# Mutations in a minibinder against a Streptosporangiales ATP-binding protein

The binder covered a largely helical surface of an ATP-binding protein from Streptosporangiales, where exposed hydrophobic side chains lay among acidic and basic ones. All structures and changes in binding reported here were predicted by computation, not measured.

Target sequence, possibly one domain of the protein: MSTLLTKPFTIQEITPLRRAVARHASTSGLAGARLEDFVLAVHESIVNAVEHGGGRGHLKMWSADGLLRVETVDHGPGIPGPYLNDGQPSDTAYAGRGIYLIRRLCDGVDLRTGPAGTTVQITMRLPRRGPRRTSPMKRVRVAANGIHPHAGRFTA

Starting binder, 90 residues: MDERIELVKRAYRLLGFSEDSIERQVEIFEEVERVQRENPSFPGLVDVFISPLIFLIADRLYDQGGKDPEAQAILDELIERAPRYRKYSQ

Here is the predicted structure of the unmutated complex.
């Protein structure tokens, strides 16, 4: 297990946090459309926490066993009962709070929610390590460094 | 012709997303619209697409000192469809 990023956030940190996620995902081997999808999904999760989770949250990013994961935690009111089925997320729970896009863009998403807040965990499979995978970070920096070079304040 | 999906596509192109990613966004957009029409409690295009794009485009404008007329036009159109998010365009 390799912890890549741990950071609390509010609306003022959305952009630098997204850029940091993009950097670590790129360094871990995501590239092209998969990196773009992952960064967009994480952006959705951060925005969701700001908009619906009380204005702040906490992000943890790590890699283990060929998987890249991001977890956002907020302490908002949770997802309402119509979006849950027997205390487990339903298909409509993934649509609640803008999580539907995350489900469609990533290899996995797990949602836990209740009166103490919401936790969203996003999973992407990393590409298999093989010969000639030494440059995905450079390509990604041009193409997907915070969603192409010109979105926001990404600096690396 | 859906002016909303064209706006979403313009936004992603401005932000530099690949055409493969944009094609996936179009598919998801159409799915969300159909499901919401049949299930009014389902979150719609504002929550799934417009809100996150407002944050991304506003960030691009801030980074460029407000000097991107195309980004500004897209942001104005996004906010018109989601006025409650105007405060995030500052």
């Amino acid at each position: 297990m390799s912890t890549l990023l741990t950071k609390p956030f509010t609306i003022q940190e959305i952009t630098p946090l997204r850029r940091a996620v993009a950097r670590h995902a790129s360094t871990s081997g995501l590239a092209g459309a998969r990196l773009e999808d992952f960064v967009l999904a994480v952006h959705e999760s951060i925005v969701n926490a700001v908009e619906h989770g009380g204005g702040r949250g906490h992000l943890k990013m790590w890699s283990a066993d060929g998987l890249l994961r991001v977890e956002t935690v907020d302490h908002g009111p949770g997802i309402p009962g119509p979006y849950l089925n027997d205390g487990q997320p339903s298909d409509t729970a993934y649509a609640g709070r803008g999580i539907y896009l995350i489900r469609r863009l990533c290899d996995g998403v797990d949602l836990r929610t209740g009166p103490a807040g919401t936790t969203v965990q996003i999973t992407m499979r990393l590409p298999r390590r093989g010969p000639r995978r030494t440059s995905p970070m450079k390509r990604v920096r041009v193409a997907a460094n915070g969603i192409h070079p010109h979105a926001g304040r990404f600096t690396a | 012709m859906d002016e909303r999906i064209e706006l979403v596509k313009r936004a992603y192109r401005l932000l530099g997303f690949s055409e493969d990613s944009i094609e996936r966004q179009v598919e998801i957009f159409e799915e969300v619209e159909r499901v919401q029409r049949e299930n009014p409690s389902f979150p719609g295009l504002v929550d799934v697409f417009i809100s996150p794009l407002i944050f991304l485009i506003a960030d691009r404008l801030y980074d460029q000192g407000g000097k991107d007329p195309e980004a500004q036009a897209i942001l104005d159109e996004l906010i018109e469809r989601a006025p409650r998010y105007r405060k995030y365009s500052q």

Initially, binder helix 2 ran past target E36, D37, Y100, L101 and R104. Binder helix 3 lay against target I11, I14, H43 and E44 and presented acidic side chains to target R18 and R19. Each mutant of the binder was made from the best design so far and compared with it.

## The central contacts of helices 2 and 3

Once P52→G was made, the binder was predicted to grip the target more loosely than the starting design. The proline, in helix 3, had rested against target E44 and made a backbone hydrogen bond to target H43. Glycine only grazed target L40, and the binder shifted, losing contacts with target E36, D37 and L101. The ring probably supplied both packing surface and rigidity.

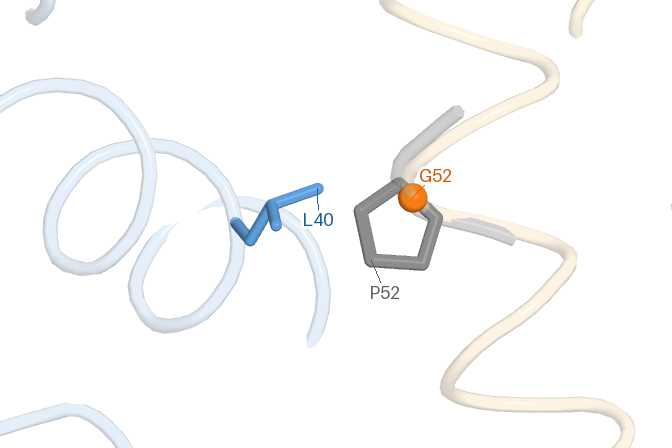
P52→G near target L40, with the old binder laid onto the new pose, the old side chain in gray, the new residue in orange and the target in blue. Each close-up shows one of several predicted models, with close polar atoms joined by dashes; the discussion ignores those that don't recur across predictions.

The predicted affinity of E31→K was severely compromised. In helix 2, the glutamate had formed a hydrogen bond with target Y100 and a salt bridge with target R104, whereas the mutant could not be placed reliably on the target. A positive charge facing that arginine plausibly turned attraction into repulsion.

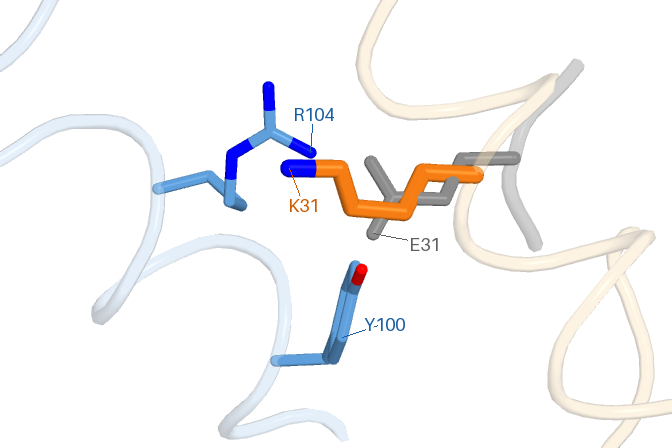
E31→K, laid onto the earlier design's pose, with target Y100 and R104.

I28→Y likely gave a far poorer binder than the starting design. The isoleucine, also in helix 2, had nestled among target Y100, L101 and R104. No dependable binding arrangement emerged with tyrosine, suggesting that the site could not accommodate a long aromatic side chain with a polar tip.

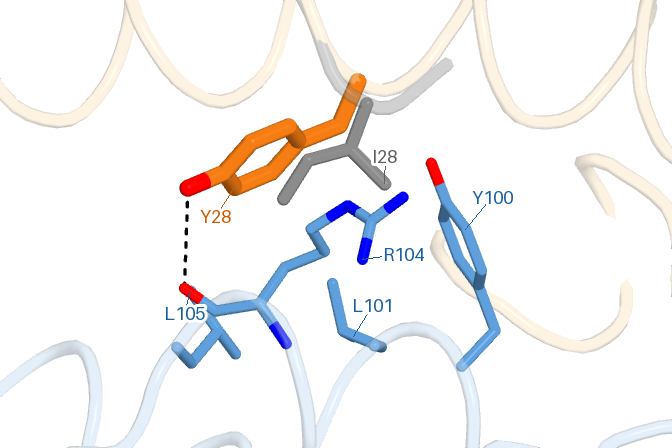
I28→Y with target Y100, L101, R104 and L105.

With S21→H, the binder was expected to hold the target far more loosely. This helix 2 serine had hydrogen-bonded to target E36 and D37, and histidine left the binder's position uncertain. The imidazole ring may have been too bulky for the place of a small hydroxyl.

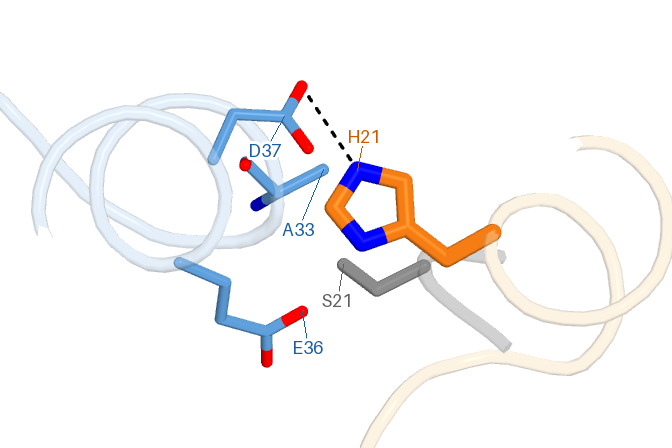
S21→H with target A33, E36 and D37.

## Helix 3, its following loop and the target's acidic patch

Modelled affinity improved with Y62→R, and the mutation was carried forward. Neither residue at this helix 3 position touched the target consistently. The binder shifted, bringing its F17 against target F154 and its V48 against target R97, while giving up the backbone hydrogen bond to target H43 and packing against target V47 and E51. These exchanges did not clearly explain the gain.

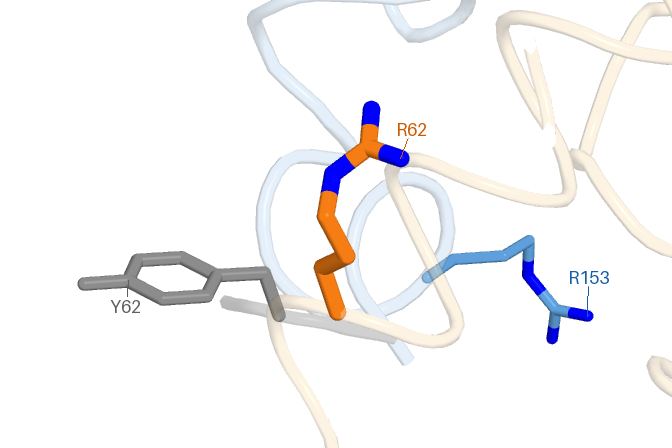
Y62→R with target R153.

F49→Y was likely on par with the best design so far and was not retained. The helix 3 phenylalanine had packed against target L101, which tyrosine only brushed. In the shifted complex, binder E31 gained packing against target R104, perhaps offsetting lost contacts with target F154 and V47.

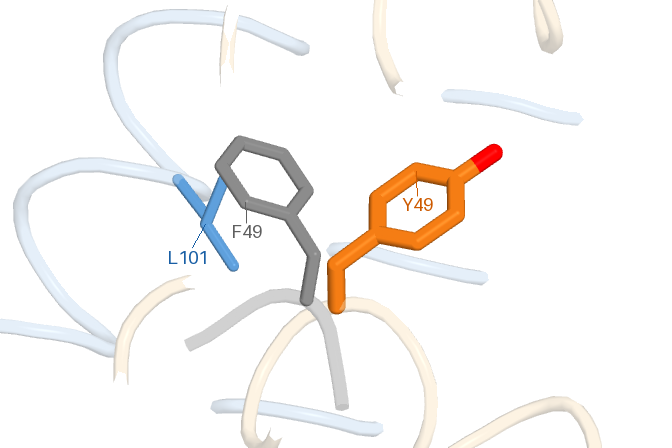
F49→Y with target L101.

Once S21→F was made, the predicted grip loosened. Serine's hydrogen bond to target D37 gave way to packing against target E36 and L40. The binder moved, and helix 3 lost contacts with target R97 and L101. As with histidine, a large ring seemed ill-suited to this acidic patch.

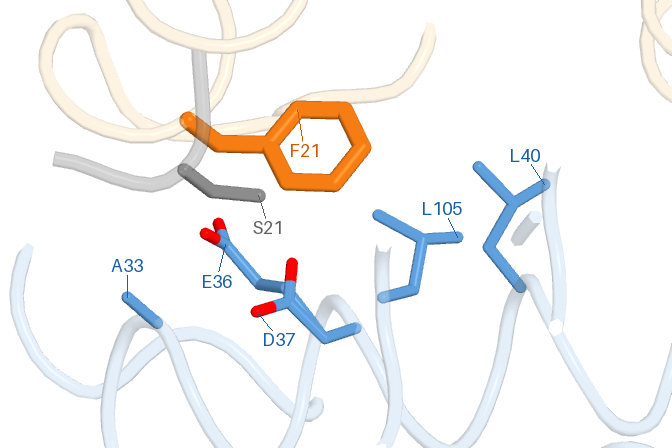
S21→F with target A33, E36, D37, L40 and L105.

Computed affinity was essentially unaltered by D68→I, which was set aside. This position, in the loop after helix 3, had no persistent target contact in either form. Elsewhere, a shift brought binder F42 and P43 against target A95 but broke the salt bridge between binder K87 and target E51, among other exchanges.

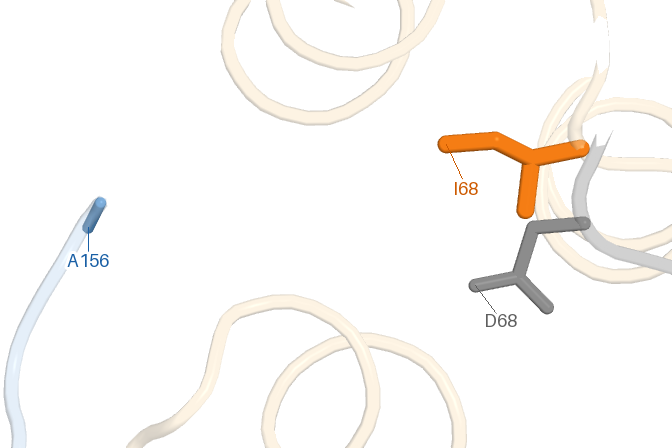
D68→I with target A156.

R24→Y likely produced a far poorer binder. The helix 2 arginine had lain against target D37 and formed a salt bridge with it. In an altered pose, tyrosine instead hydrogen-bonded to the backbone of target R104 and touched target R139 and H150, while binder K87 lost its pairing with target E51. The new contacts apparently could not replace the charge pairs.

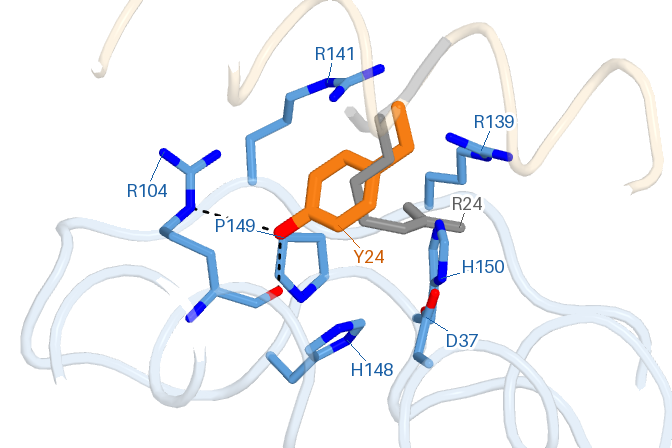
R24→Y, with the old binder laid onto the new pose, among target residues including D37, R104, R139 and H150.

With E31→D, L56→I and K87→R together, the binder was predicted to hold on more loosely. Aspartate kept the salt bridge to target R104, and isoleucine in helix 3 kept contact with target R18 while adding target F154. In helix 5, arginine lost the lysine's salt bridge to target E51 and merely skimmed target V50. That loss may have contributed, but no mutation was tested alone.

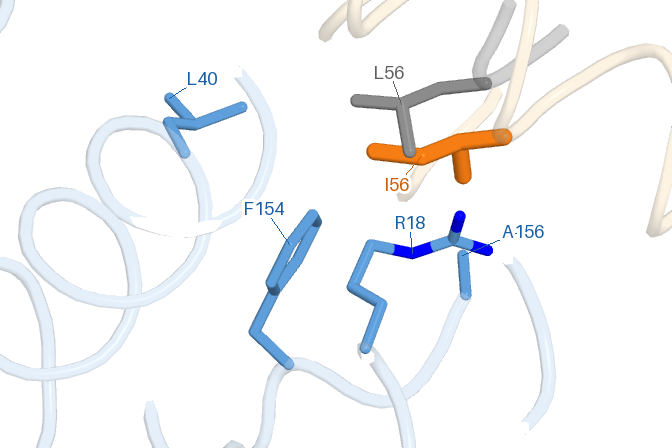
L56→I with target R18, L40, F154 and A156.

Predicted affinity was compromised by S21→N. Asparagine preserved the hydrogen bond to target D37, yet the binder moved, making some new contacts but losing packing against target F154, R97 and L101. Histidine, phenylalanine and asparagine are all larger than serine, so size probably mattered here even when hydrogen bonding survived.

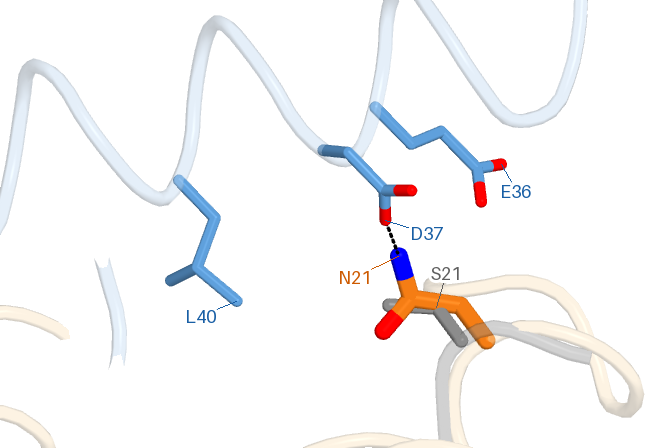
S21→N, with the old binder laid onto the new pose, beside target E36, D37 and L40.

## The binder's loops and neighbouring helices

P43→A likely made a far better binder and was carried forward with Y62→R. In the loop before helix 3, proline had scarcely reached target R97. Alanine formed a backbone hydrogen bond with that residue and packed against target P89. Unlike proline, alanine has a backbone NH and allows a wider range of conformations, either of which could have helped the loop settle. Helix 2 also gained contacts with target A33 and the backbone of target R104, although binder R24 came close to the latter's like charge.

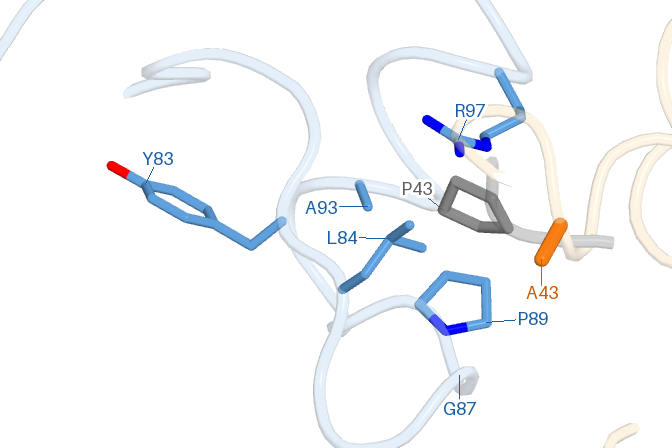
P43→A with target Y83, L84, G87, P89, A93 and R97.

Once R24→E, S41→F and Y85→F were made, the modelled grip was looser than that of the best design so far. Glutamate replaced the salt bridge to target D37 with a close approach of negative charges. In the loop, binder F41 kept the backbone hydrogen bond to target R97 and added packing against target P82, while binder F85 in helix 5 leaned on target Y94. Repulsion was a plausible cause, though this mutant did not isolate it.

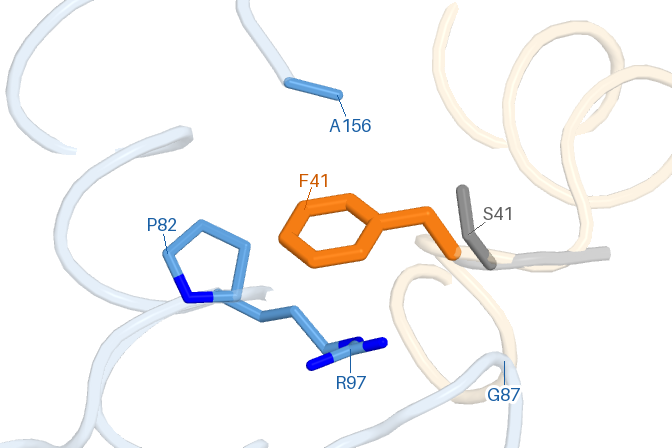
S41→F, with the old binder laid onto the new pose, beside target P82, G87, R97 and A156.

Expected affinity fell for the combination of F17→V, D47→L and R84→Y. The phenylalanine, in the loop after helix 1, had spanned target E36, L40 and F154, whereas valine only brushed target E36. Position 47 in helix 3 lost a marginal contact with target Y94, and position 84 in helix 5 lost its salt bridge to target D91 and its packing against target Y94. Reduced hydrophobic coverage, the missing charge pair or both could have been responsible.

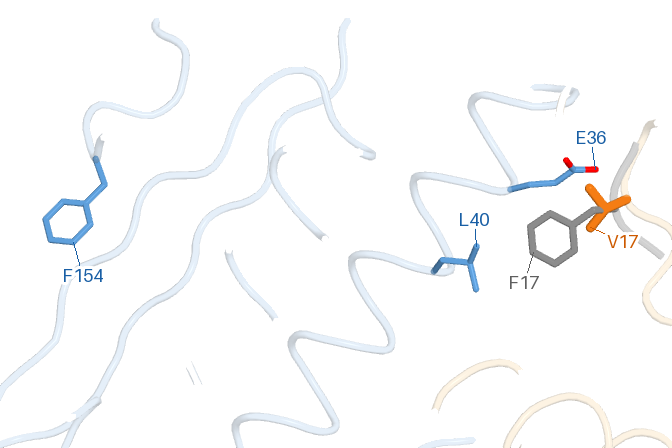
F17→V with target E36, L40 and F154.

S41→G alone was likely on par with the best design so far, which stayed unchanged. The hydrogen bond to target R97 persisted, consistent with a backbone interaction that needed no serine side chain. Binder L56 gained contact with target H43.

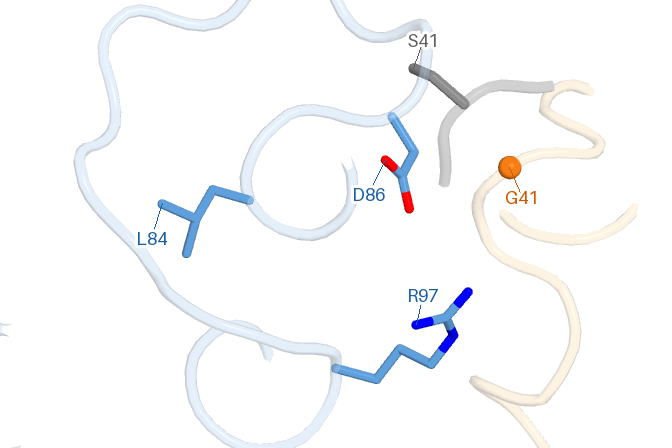
S41→G with target L84, D86 and R97.

When P52→G was made again, now alongside Y62→R and P43→A, the binder was predicted to grip more loosely. Proline had only lightly touched target L40, H43 and E44, and glycine made no lasting contact. A penalty for losing such light contacts suggested that proline also helped to shape helix 3, or that glycine made it too flexible.

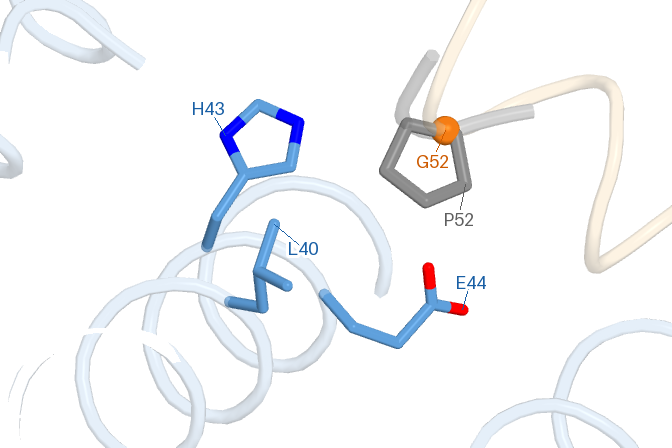
P52→G with target L40, H43 and E44.

Predicted affinity was about the same with Y85→F alone, and the mutation was not kept. Removing the hydroxyl turned a glancing contact with target Y94 into fuller packing, without evident benefit. This pointed toward R24→E or S41→F as the liability in the earlier mutant that contained all three.

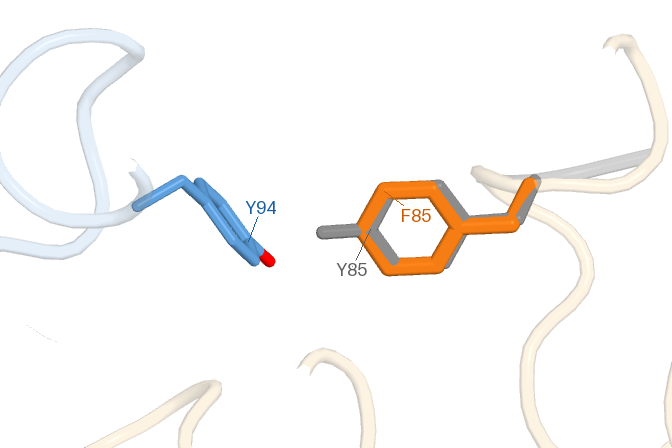
Y85→F with target Y94.

I22→V, S41→G and S89→L together likely gave a better binder and were kept. Neither position 22 in helix 2 nor position 89 near the C-terminus engaged the target steadily, before or after, and the hydrogen bond from position 41 to target R97 faded to a slight touch. The binder shifted, placing its V35 against target Y100, F42 against target R97 and V48 against target E44, while its S18 lost hydrogen bonding to target E36. S41→G had been neutral alone, so the gain presumably required at least one of the other mutations, acting indirectly.

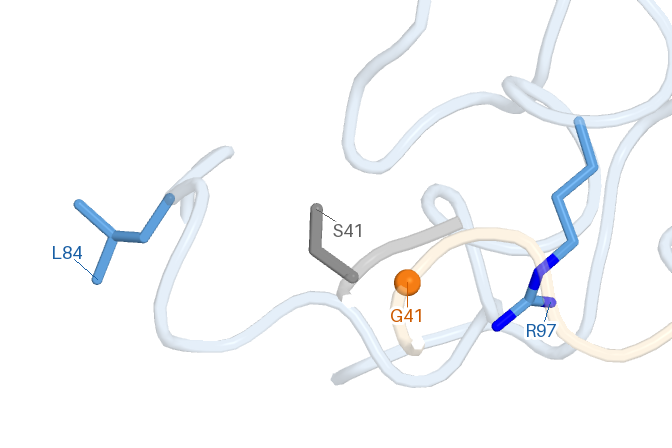
S41→G with target L84 and R97.

## The whole interface

The best design overall carried I22→V, S41→G, P43→A, Y62→R and S89→L. It was predicted to bind far better than the starting design, and its interface was modelled with confidence.

Final binder: MDERIELVKRAYRLLGFSEDSVERQVEIFEEVERVQRENPGFAGLVDVFISPLIFLIADRLRDQGGKDPEAQAILDELIERAPRYRKYLQ

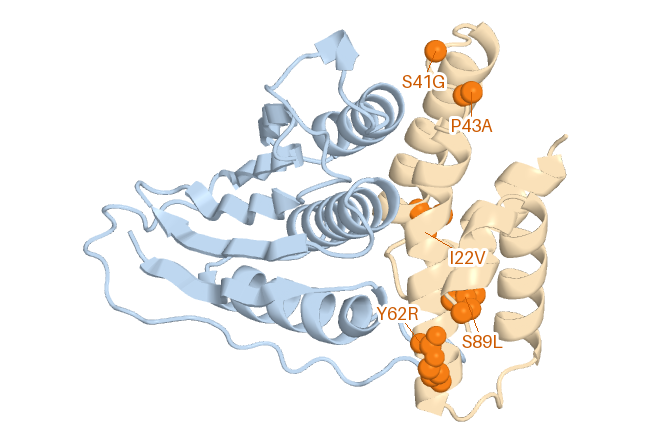
The final complex, with the target in pale blue, the binder in pale orange and the side chains that differ from the start as orange spheres.

On binder helix 2, the predictions favored a small hydrogen-bonding serine at 21 beside target E36 and D37, and arginine at 24 to pair with target D37. They also favored a compact aliphatic residue at 28 and glutamate at 31 to engage target Y100 and R104. In helix 3, proline was preferred to glycine at 52, over target L40, H43 and E44. In the preceding loop, alanine was preferred to proline at 43, where the backbone bonded to target R97.

An aromatic ring at binder position 17 appeared useful for covering target L40 and F154, although it was only changed in combination. Binder F55 and Y88 covered the hydrophobic patch around target I11, and binder D59 and D63 paired with target R18 and R19. These aromatic and acidic residues were never mutated, so their value was inferred from contacts alone.

The predictions argued against larger residues at binder position 21, tyrosine at 28, removal or reversal of the charge at 24, a positive charge at 31 and glycine at 52. They favored preserving that closely fitted, charge-matched core while adjusting the loop facing target R97 and positions outside direct contact.